# Tuning a nanobody against a DUF7344 domain-containing protein

The surface this nanobody covers on its target, a DUF7344 domain-containing protein, is almost entirely helical. Aromatic and aliphatic side chains lie among acidic and basic ones, and a loop adds an aspartate.

Target sequence: MYEGIQGSQQDGHRIDELYEVLAHRRRRFVLYELYERDSHVSVSELVDALFAWEHRAGDEQTTRESIRASLVRSHLPRMERAGIVNYDAEANTVSLAPGESQTKQIRDLAISHARR

Starting nanobody: QVQLQESGGGLVQPGGSLRLSCAASGFNIEYFIMGWFRQAPGKEREFVAASRGYSGRTNYADSVKGRFTISTDNAKNTVYLQMNSLNSGDTAVYYCAAAVFLSVRRLTPSSVDYWGQGTQVTVSS

Here is the predicted structure of the unmutated complex.
């Protein structure tokens, strides 16, 4: 197996992973917040931001506790496995994983979702 | 199709006020940094103001701070620029701009993903 072929299969797999991550609106929101803040962000800060956003959108049933549970148990681990964020569960902080190529792919997919 | 359509420009006397609107179609402004730039004849396009739709975070050029206010109405998918205490230095074509994956503090002409067509603001006695 040539590196080029492996790289092409890895790129295709990578694109599928990014598409899956961007399919959920809470995961997209986390990315927007991380890019805005350009630094480590606490999980509590993300919870507060998501809570405010969803309540402005009319989601009165959403609680901070349910948001935190979804971030800690599902979204942040999924985003970390995809290599999009660094999630420090002990410190309860999140940051963007480095990667200029990954940033371009995420940007292109986010623009595609925003055009829908 | 992505479109940004500005309106509200016109002729105004010094000290007067105008409110510019930018209606977006083909995308949800909530996910973008929305901003205003302006270009006077013979000059480069310059930053005026930026806002993050979902949070209300803003950034302003020093020359307009305290006089201009950017705001958004996510339900109408529209961004506004309220311009008060206008002077002759504010005469320009004003452009609506949208960008993704930035901070409001980093919006520059090269970072803009979509531009509007522009609306003329003229301040004269």
């Amino acid at each position: 197996m040539y590196e080029g072929i492996q790289g092409s299969q890895q790129d295709g797999h990578r694109i599928d992973e990014l598409y899956e991550v961007l399919a959920h609106r809470r995961r997209r929101f986390v990315l927007y917040e991380l890019y805005e803040r350009d630094s480590h962000v606490s999980v509590s800060e993300l919870v507060d931001a998501l809570f405010a956003w969803e309540h402005r959108a009319g989601d009165e049933q959403t609680t901070r506790e349910s948001i935190r549970a979804s971030l800690v148990r599902s979204h942040l681990p999924r985003m970390e496995r995809a290599g999009i964020v660094n999630y420090d569960a002990e410190a309860n902080t999140v940051s963007l994983a480095p990667g200029e190529s990954q940033t371009k792919q995420i940007r292109d997919l986010a623009i595609s979702h925003a055009r829908r | 199709q992505v479109q940004l359509q500005e309106s509200g420009g016109g002729l105004v006397q010094p000290g007067g006020s105008l409110r510019l609107s930018c209606a977006a179609s083909g995308f949800n402004i909530e996910y973008f940094i929305m901003g205003w730039f302006r270009q006077a004849p013979g000059k480069e396009r310059e930053f005026v103001a930026a806002s993050r739709g979902y949070s209300g975070r803003t950034n302003y050029a020093d020359s307009v701070k305290g006089r201009f206010t950017i705001s958004t109405d996510n339900a109408k998918n529209t961004v506004y620029l309220q311009m008060n205490s206008l002077n002759s230095g504010d005469t320009a074509v004003y452009y609506c701009a949208a960008a993704v994956f930035l901070s409001v503090r980093r919006l520059t002409p090269s970072s803009v993903d979509y531009w509007g067509q522009g609306t003329q603001v003229t301040v004269s006695s």

Every structure here is a prediction, and every verdict on binding is computed from those structures rather than measured. Numbering runs sequentially along each chain, without an antibody scheme. Each candidate makes replacements in the working design, the best binder so far. Target residues are always marked as such.

## The acidic patch and its aromatic neighbours

In the binder's CDR2 loop, R57 forms a salt bridge with target E33 and rests against target E36, to which S103 in CDR3 hydrogen-bonds. Does R57Y/S103K weaken or strengthen the predicted grip?

It weakens it greatly. The model finds no reliable placement for this candidate, so there are no new contacts to explain the loss.

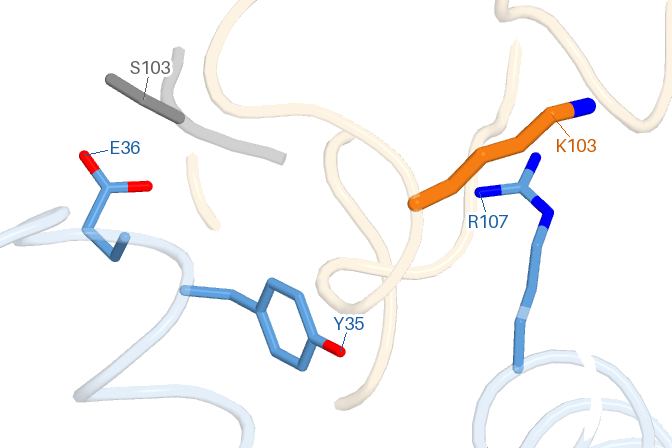
S103K laid onto the earlier design's pose near target Y35, E36 and R107, with the old side chain gray, the new one orange and target residues blue. Each close-up shows one of several predicted models, with close polar atoms joined by dashes; the text follows the consensus of the predictions, so the two can differ.

E30 in CDR1 hydrogen-bonds to target W53, while R52 in CDR2 and R106 in CDR3 form salt bridges with target E36 and D38, respectively. Does E30V/R52K/R106N enhance predicted binding?

No, it reduces it sharply, and the docking becomes uncertain. The arginines may be needed to pair with the acidic patch, though no replacement is tested alone.

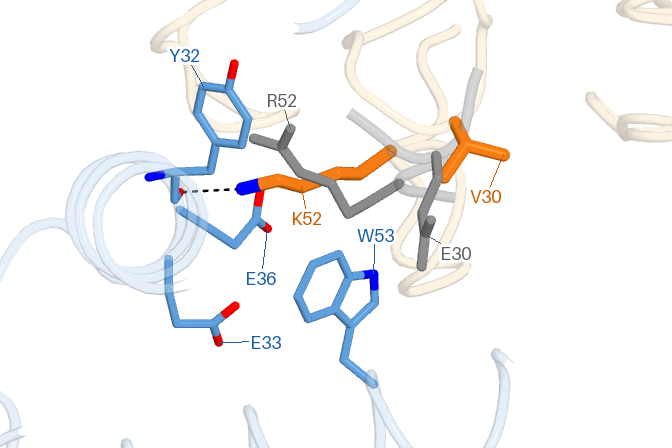
R52K and E30V beside target Y32, E33, E36 and W53.

Y31 in CDR1 lies against target Y32 and W53. In CDR3, V100 touches target R107 and I111, and Y114 also meets target I111. Is Y31N/V100Y/Y114D likely to make the binder stickier?

No, it is predicted to be far less sticky, with no dependable bound arrangement. Tyrosine may be too bulky at 100, and the polar replacements may give up useful packing.

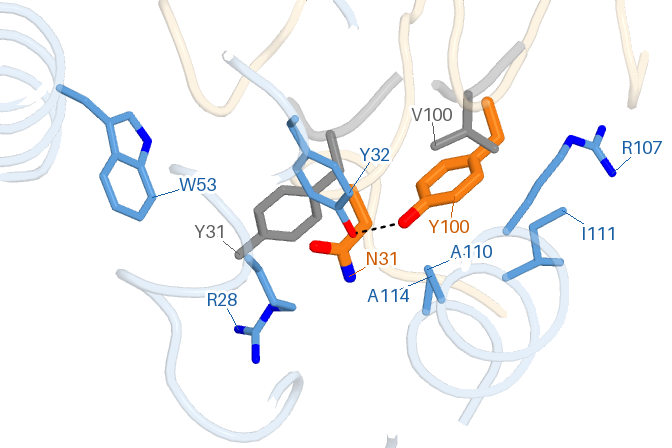
V100Y and Y31N among target Y32, W53, R107 and I111.

Y31 and V100 therefore still face the target's aromatic rings and its R107 helix, respectively. Should Y31D/V100I be expected to gain binding?

Yes, it gains predicted binding and becomes the working design. D31 forms a salt bridge with target R28, hydrogen-bonds to target Y32 and touches target A114. I100 lacks valine's backbone hydrogen bond to target R107 but extends its packing to target Y32 and A110. Both the polar pairing and the extra carbon plausibly help.

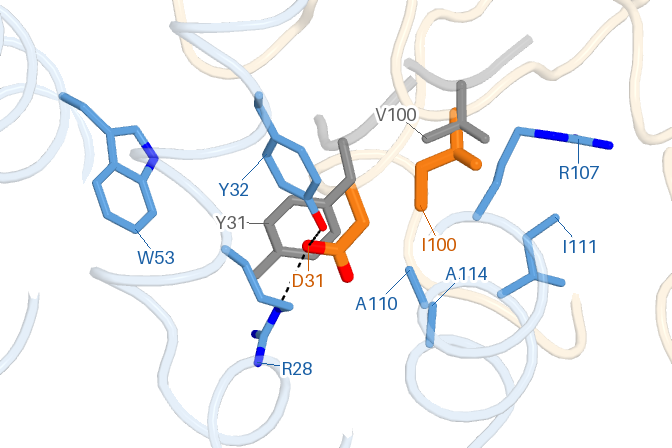
V100I and Y31D among target R28, Y32, R107, A110, I111 and A114.

Beside D31 and its partner, target R28, the binder's F32 rests on target I111 and A114. R105 in CDR3 only grazes target E36. Does D31R/F32W/R105K weaken or strengthen the modelled grip?

It weakens it greatly. W32 keeps the same partners, K105 has no lasting contact, and S103 loses its hydrogen bond to target E36. R31 now sits near target R28, so repulsion between positive charges is a likely contributor.

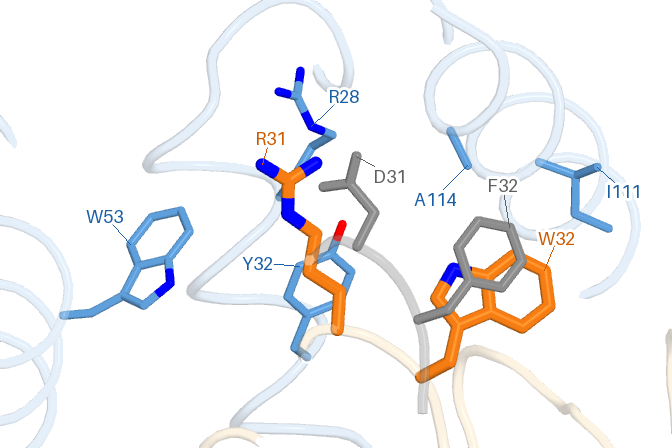
D31R and F32W near target R28, Y32, I111 and A114.

## The hydrophobic pocket and its rim

F101 in CDR3 nestles among target L31, Y32, Y35, I106, R107 and A110. E30 pairs with target R25 and W53, while Y54 in CDR2 lies against target F29, Y32 and W53 and hydrogen-bonds to target E33. Does E30D/Y54N/F101L enhance computed binding?

Yes, it does, and all three replacements are carried forward. L101 keeps the pocket contacts except target A110, D30 merely brushes target W53, and N54 retains target F29 and W53 but loses the bond to target E33. These sparser contacts do not explain the gain, although flexible leucine may fit the pocket more comfortably.

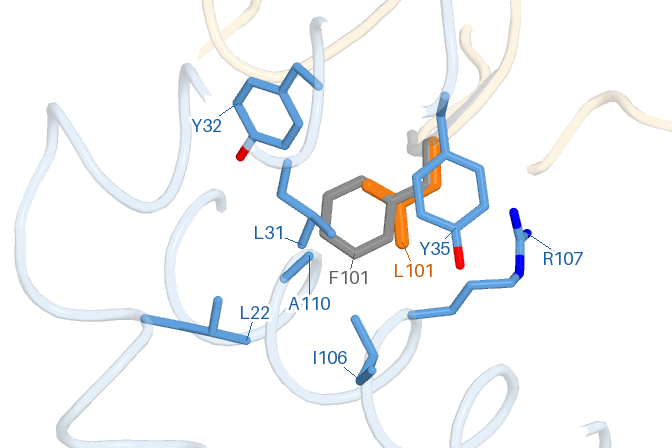
F101L among target L31, Y32, Y35, I106, R107 and A110.

With L101 in that pocket, neighbouring L102 skims target Y35 and E36, and D113 in CDR3 forms a salt bridge with target R107. Is L101F/L102F/D113Q likely to make the binder stickier?

No, the model makes it much less sticky. F101 regains target A110 and F102 leans on target R107, but Q113 only rests against target I111. N28 in CDR1 also loses its backbone hydrogen bond to target A114. Added aromatic bulk apparently cannot make up for the lost polar links.

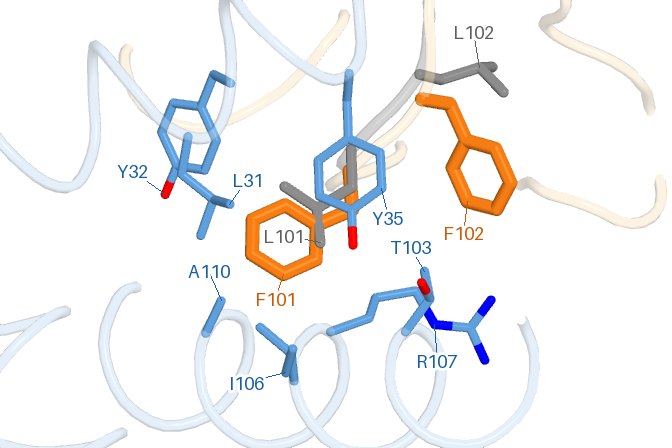
L101F and L102F near target Y32, Y35, R107 and A110.

D113 thus keeps its pairing with target R107, while I33 in CDR1 hardly reaches target E36. Should I33F/D113E be considered a gain-of-binding variant?

No, it loses much of its predicted binding. F33 finds no steady partner, and E113 gives up the salt bridge and only grazes target R115. The bridge may depend on side-chain length as well as charge, though F33 could share the blame.

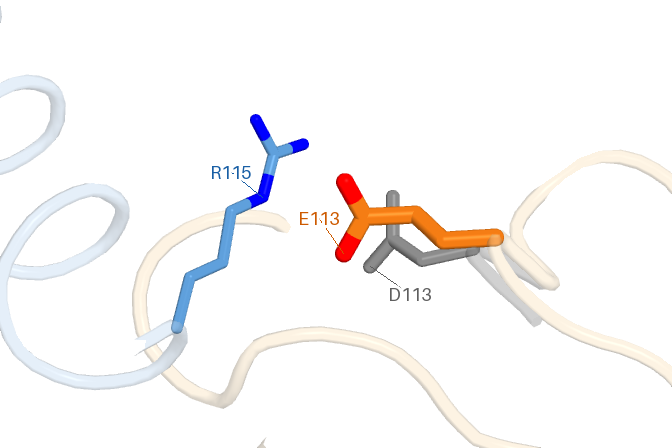
D113E near target R115, with the old binder laid onto the new pose.

D31 bonds with target R28 and Y32, and N54 sits against target F29 and W53, its backbone hydrogen-bonded to target R56. Does D31Y/N54I weaken or strengthen the predicted grip?

It weakens it severely, leaving no trustworthy model of the complex. Losing the aspartate's polar bonds is one possible cause, and a poor fit for branched isoleucine is another.

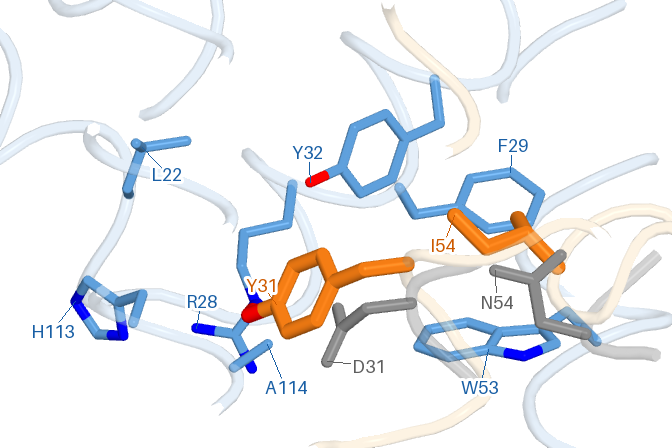
N54I and D31Y near target R28, F29, Y32 and W53.

N54 remains on target F29 and W53, and R105 in the working design hydrogen-bonds to the backbone of target E36. Does N54Y/R105N enhance modelled binding?

Yes, and this candidate becomes the working design. Y54 recovers its hydrogen bond to target E33, while N105 makes no persistent contact. Target R56 gains a salt bridge with D30 and a hydrogen bond with the binder's framework T72. These links may outweigh the losses, which include the bridge from D31 to target R28.

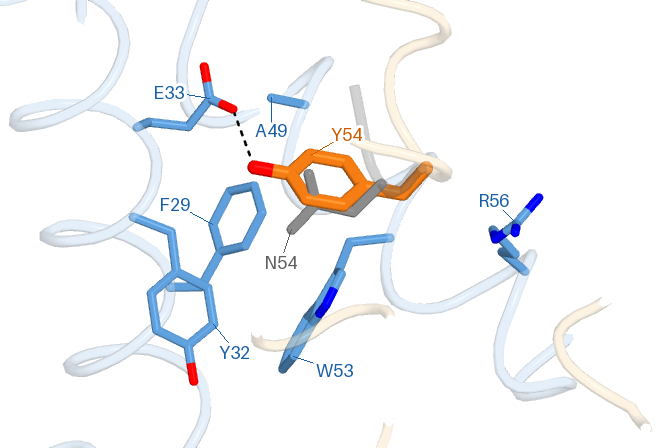
N54Y near target F29, E33, W53 and R56, with the old binder laid onto the new pose.

## The polar contacts around the pocket

S103 hydrogen-bonds to both the backbone and the side chain of target E36, whereas S111, also in CDR3, scarcely meets target R107. Is S103R/S111A likely to make the binder stickier?

No, it is predicted to be less sticky. R103 gains a salt bridge with target D38, and the backbone of A111 bonds to target R107. However, the hydrogen bond to the side chain of target E36 disappears, suggesting that small serine suits this spot better.

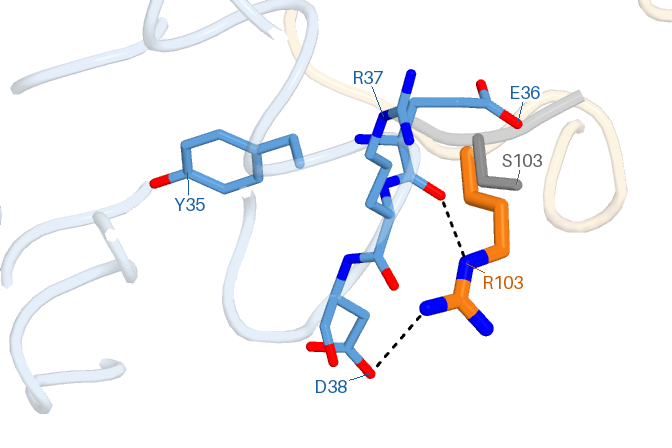
S103R beside target Y35, E36, R37 and D38.

N28 now only brushes target A114, D30 bonds with target W53 and R56, and S103 holds target E36. Should N28H/D30W/S103L be expected to gain binding?

No, predicted binding falls steeply, and the binder shifts. H28 makes a backbone hydrogen bond with target A114, W30 spreads over target R28, F29, Y32 and W53, and L103 moves to target T103 and R107. The replaced polar side chains probably help set the binder's orientation.

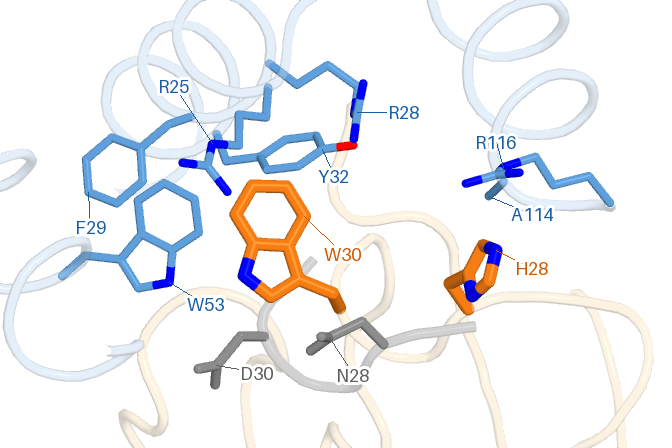
D30W and N28H near target R28, F29, Y32, W53 and A114.

R52 and R106 lie against their salt-bridge partners, target E36 and D38. Does R52T/R106L weaken or strengthen the computed grip?

It weakens it greatly. T52 hardly reaches target E36, and L106 has no stable contact. As with the earlier candidate lacking both arginines, the acidic patch seems to favor long, positive side chains here.

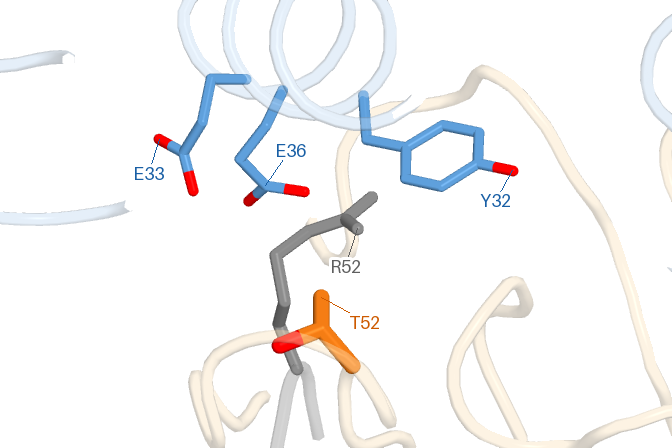
R52T near target Y32, E33 and E36.

D30 pairs with target R56, I100 touches target Y32, A110 and I111, and L101 fills the pocket. Does D30S/I100V/L101D enhance predicted binding?

No, it reduces it drastically, and no convincing placement emerges. Burying a charge at 101 is the likeliest problem, since the starting design docks with valine at 100.

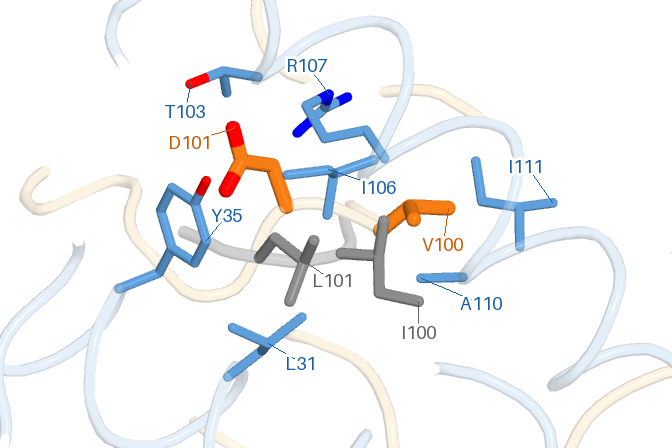
I100V and L101D laid onto the earlier design's pose among target L31, Y35, I106, A110 and I111.

G26 in CDR1 skims target A114 and R115, while D31 hydrogen-bonds to target Y32 and touches target A114. Is G26L/D31S likely to make the binder stickier?

No, the prediction is a less sticky binder. L26 stays marginal, and S31 keeps the hydrogen bond but loses target A114. Serine may be too short to do both jobs.

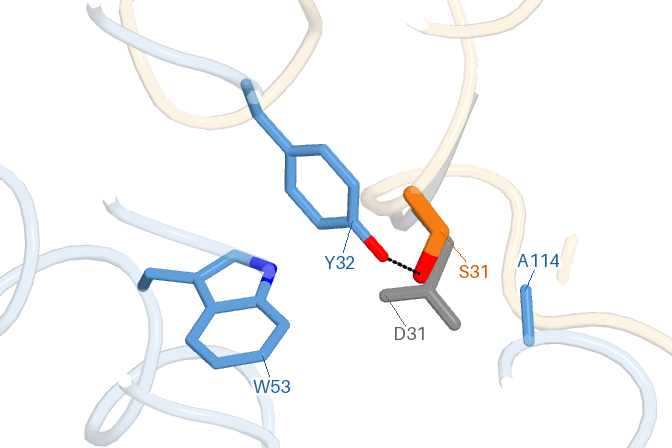
D31S beside target Y32, W53 and A114.

G53 in CDR2 makes only glancing contact with target R56, and S103 is bonded to target E36. Should G53R/S103R be considered a gain-of-binding variant?

No, its computed loss of binding is large. R53 meets target Y32 and forms a salt bridge with target E36, while R103 pairs with target E100 instead. D30 loses its bridge to target R56, and D31 its hydrogen bond to target Y32. The new charge pairs appear to come at the expense of the existing fit.

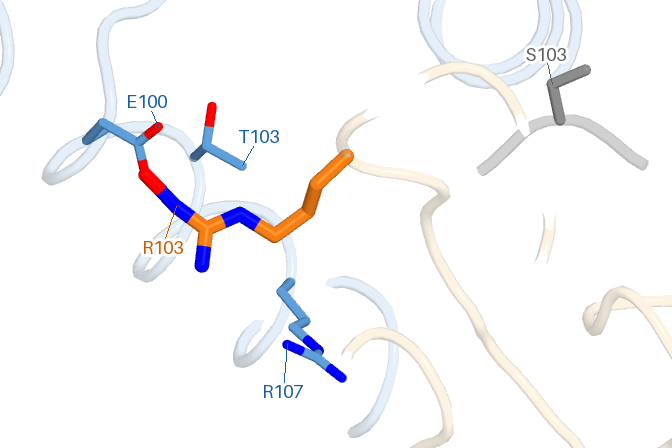
S103R near target E100, T103 and R107, with the old binder laid onto the new pose.

D31 hydrogen-bonds to target Y32, L102 grazes target Y35 and E36, and the backbone of V104 in CDR3 bonds to target E36. Does D31Y/L102K/V104L weaken or strengthen the modelled grip?

It weakens it. L104 still bonds to target E36 through its backbone, but Y31 packs without the hydrogen bond, and K102 brings a positive charge close to target R107. Either change could account for the decline.

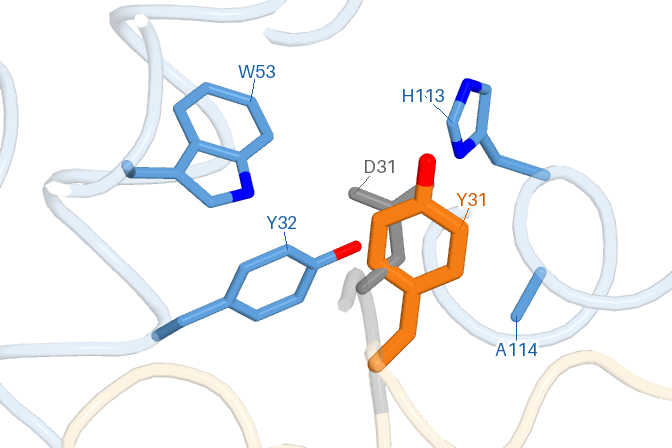
D31Y near target Y32, W53, H113 and A114.

D30 holds its salt bridge with target R56, while L102 stays at the fringe of target Y35 and E36. Does D30E/L102V enhance predicted binding?

No, it reduces it. V102 remains peripheral, E30 only brushes target W53, and neither E30 nor T72 bonds to target R56. The shorter aspartate probably positions its charge better.

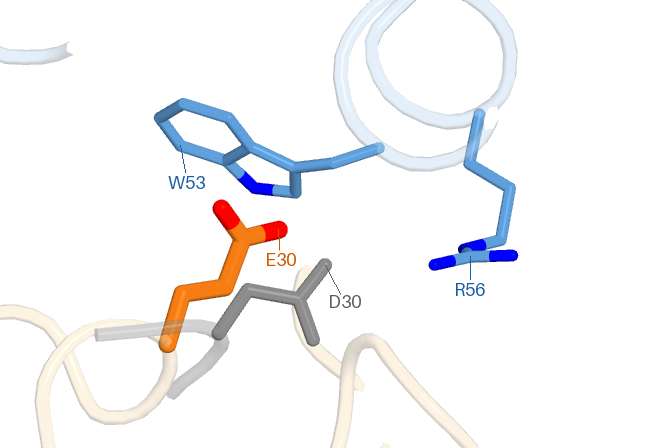
D30E beside target W53 and R56.

## The interface as a whole

The best design overall is the one reached with N54Y/R105N. Relative to the start it carries E30D/Y31D/V100I/F101L/R105N, with position 54 back at tyrosine. Its interface is confidently modelled, and its predicted binding is far better than that of the starting nanobody.

Final nanobody: QVQLQESGGGLVQPGGSLRLSCAASGFNIDDFIMGWFRQAPGKEREFVAASRGYSGRTNYADSVKGRFTISTDNAKNTVYLQMNSLNSGDTAVYYCAAAILLSVNRLTPSSVDYWGQGTQVTVSS

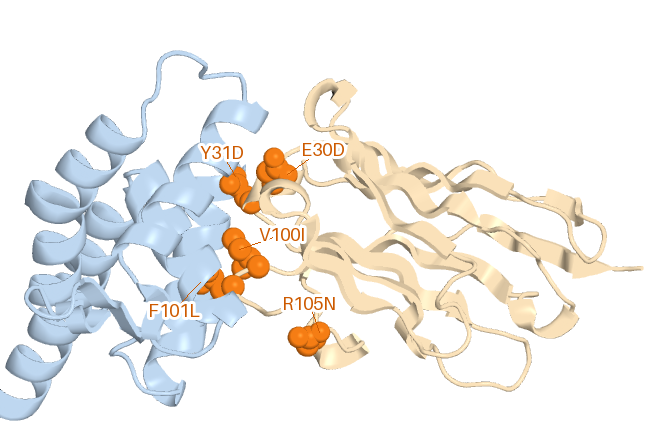
The whole final complex, with the target pale blue, the binder pale orange and side chains that differ from the start shown as orange spheres.

Because the replacements come in groups, preferences at single positions are inferences. The predictions favor an aliphatic centre in CDR3, with I100 against target Y32, A110 and I111, and L101 in the pocket lined by target L31, Y32, Y35 and I106.

Around it, they favor matched charges: R52 and R106 facing target E36 and D38, and the short acids D30 and D113 facing target R56 and R107. Hydrogen bonds complete the fit, from D31 to target Y32, from aromatic Y54 to target E33, and from small S103 and the V104 backbone to target E36.

The predictions argue against putting a charge in the pocket, enlarging position 103, removing both arginines, lengthening D30 or D113, or placing positive side chains beside target R28 or R107.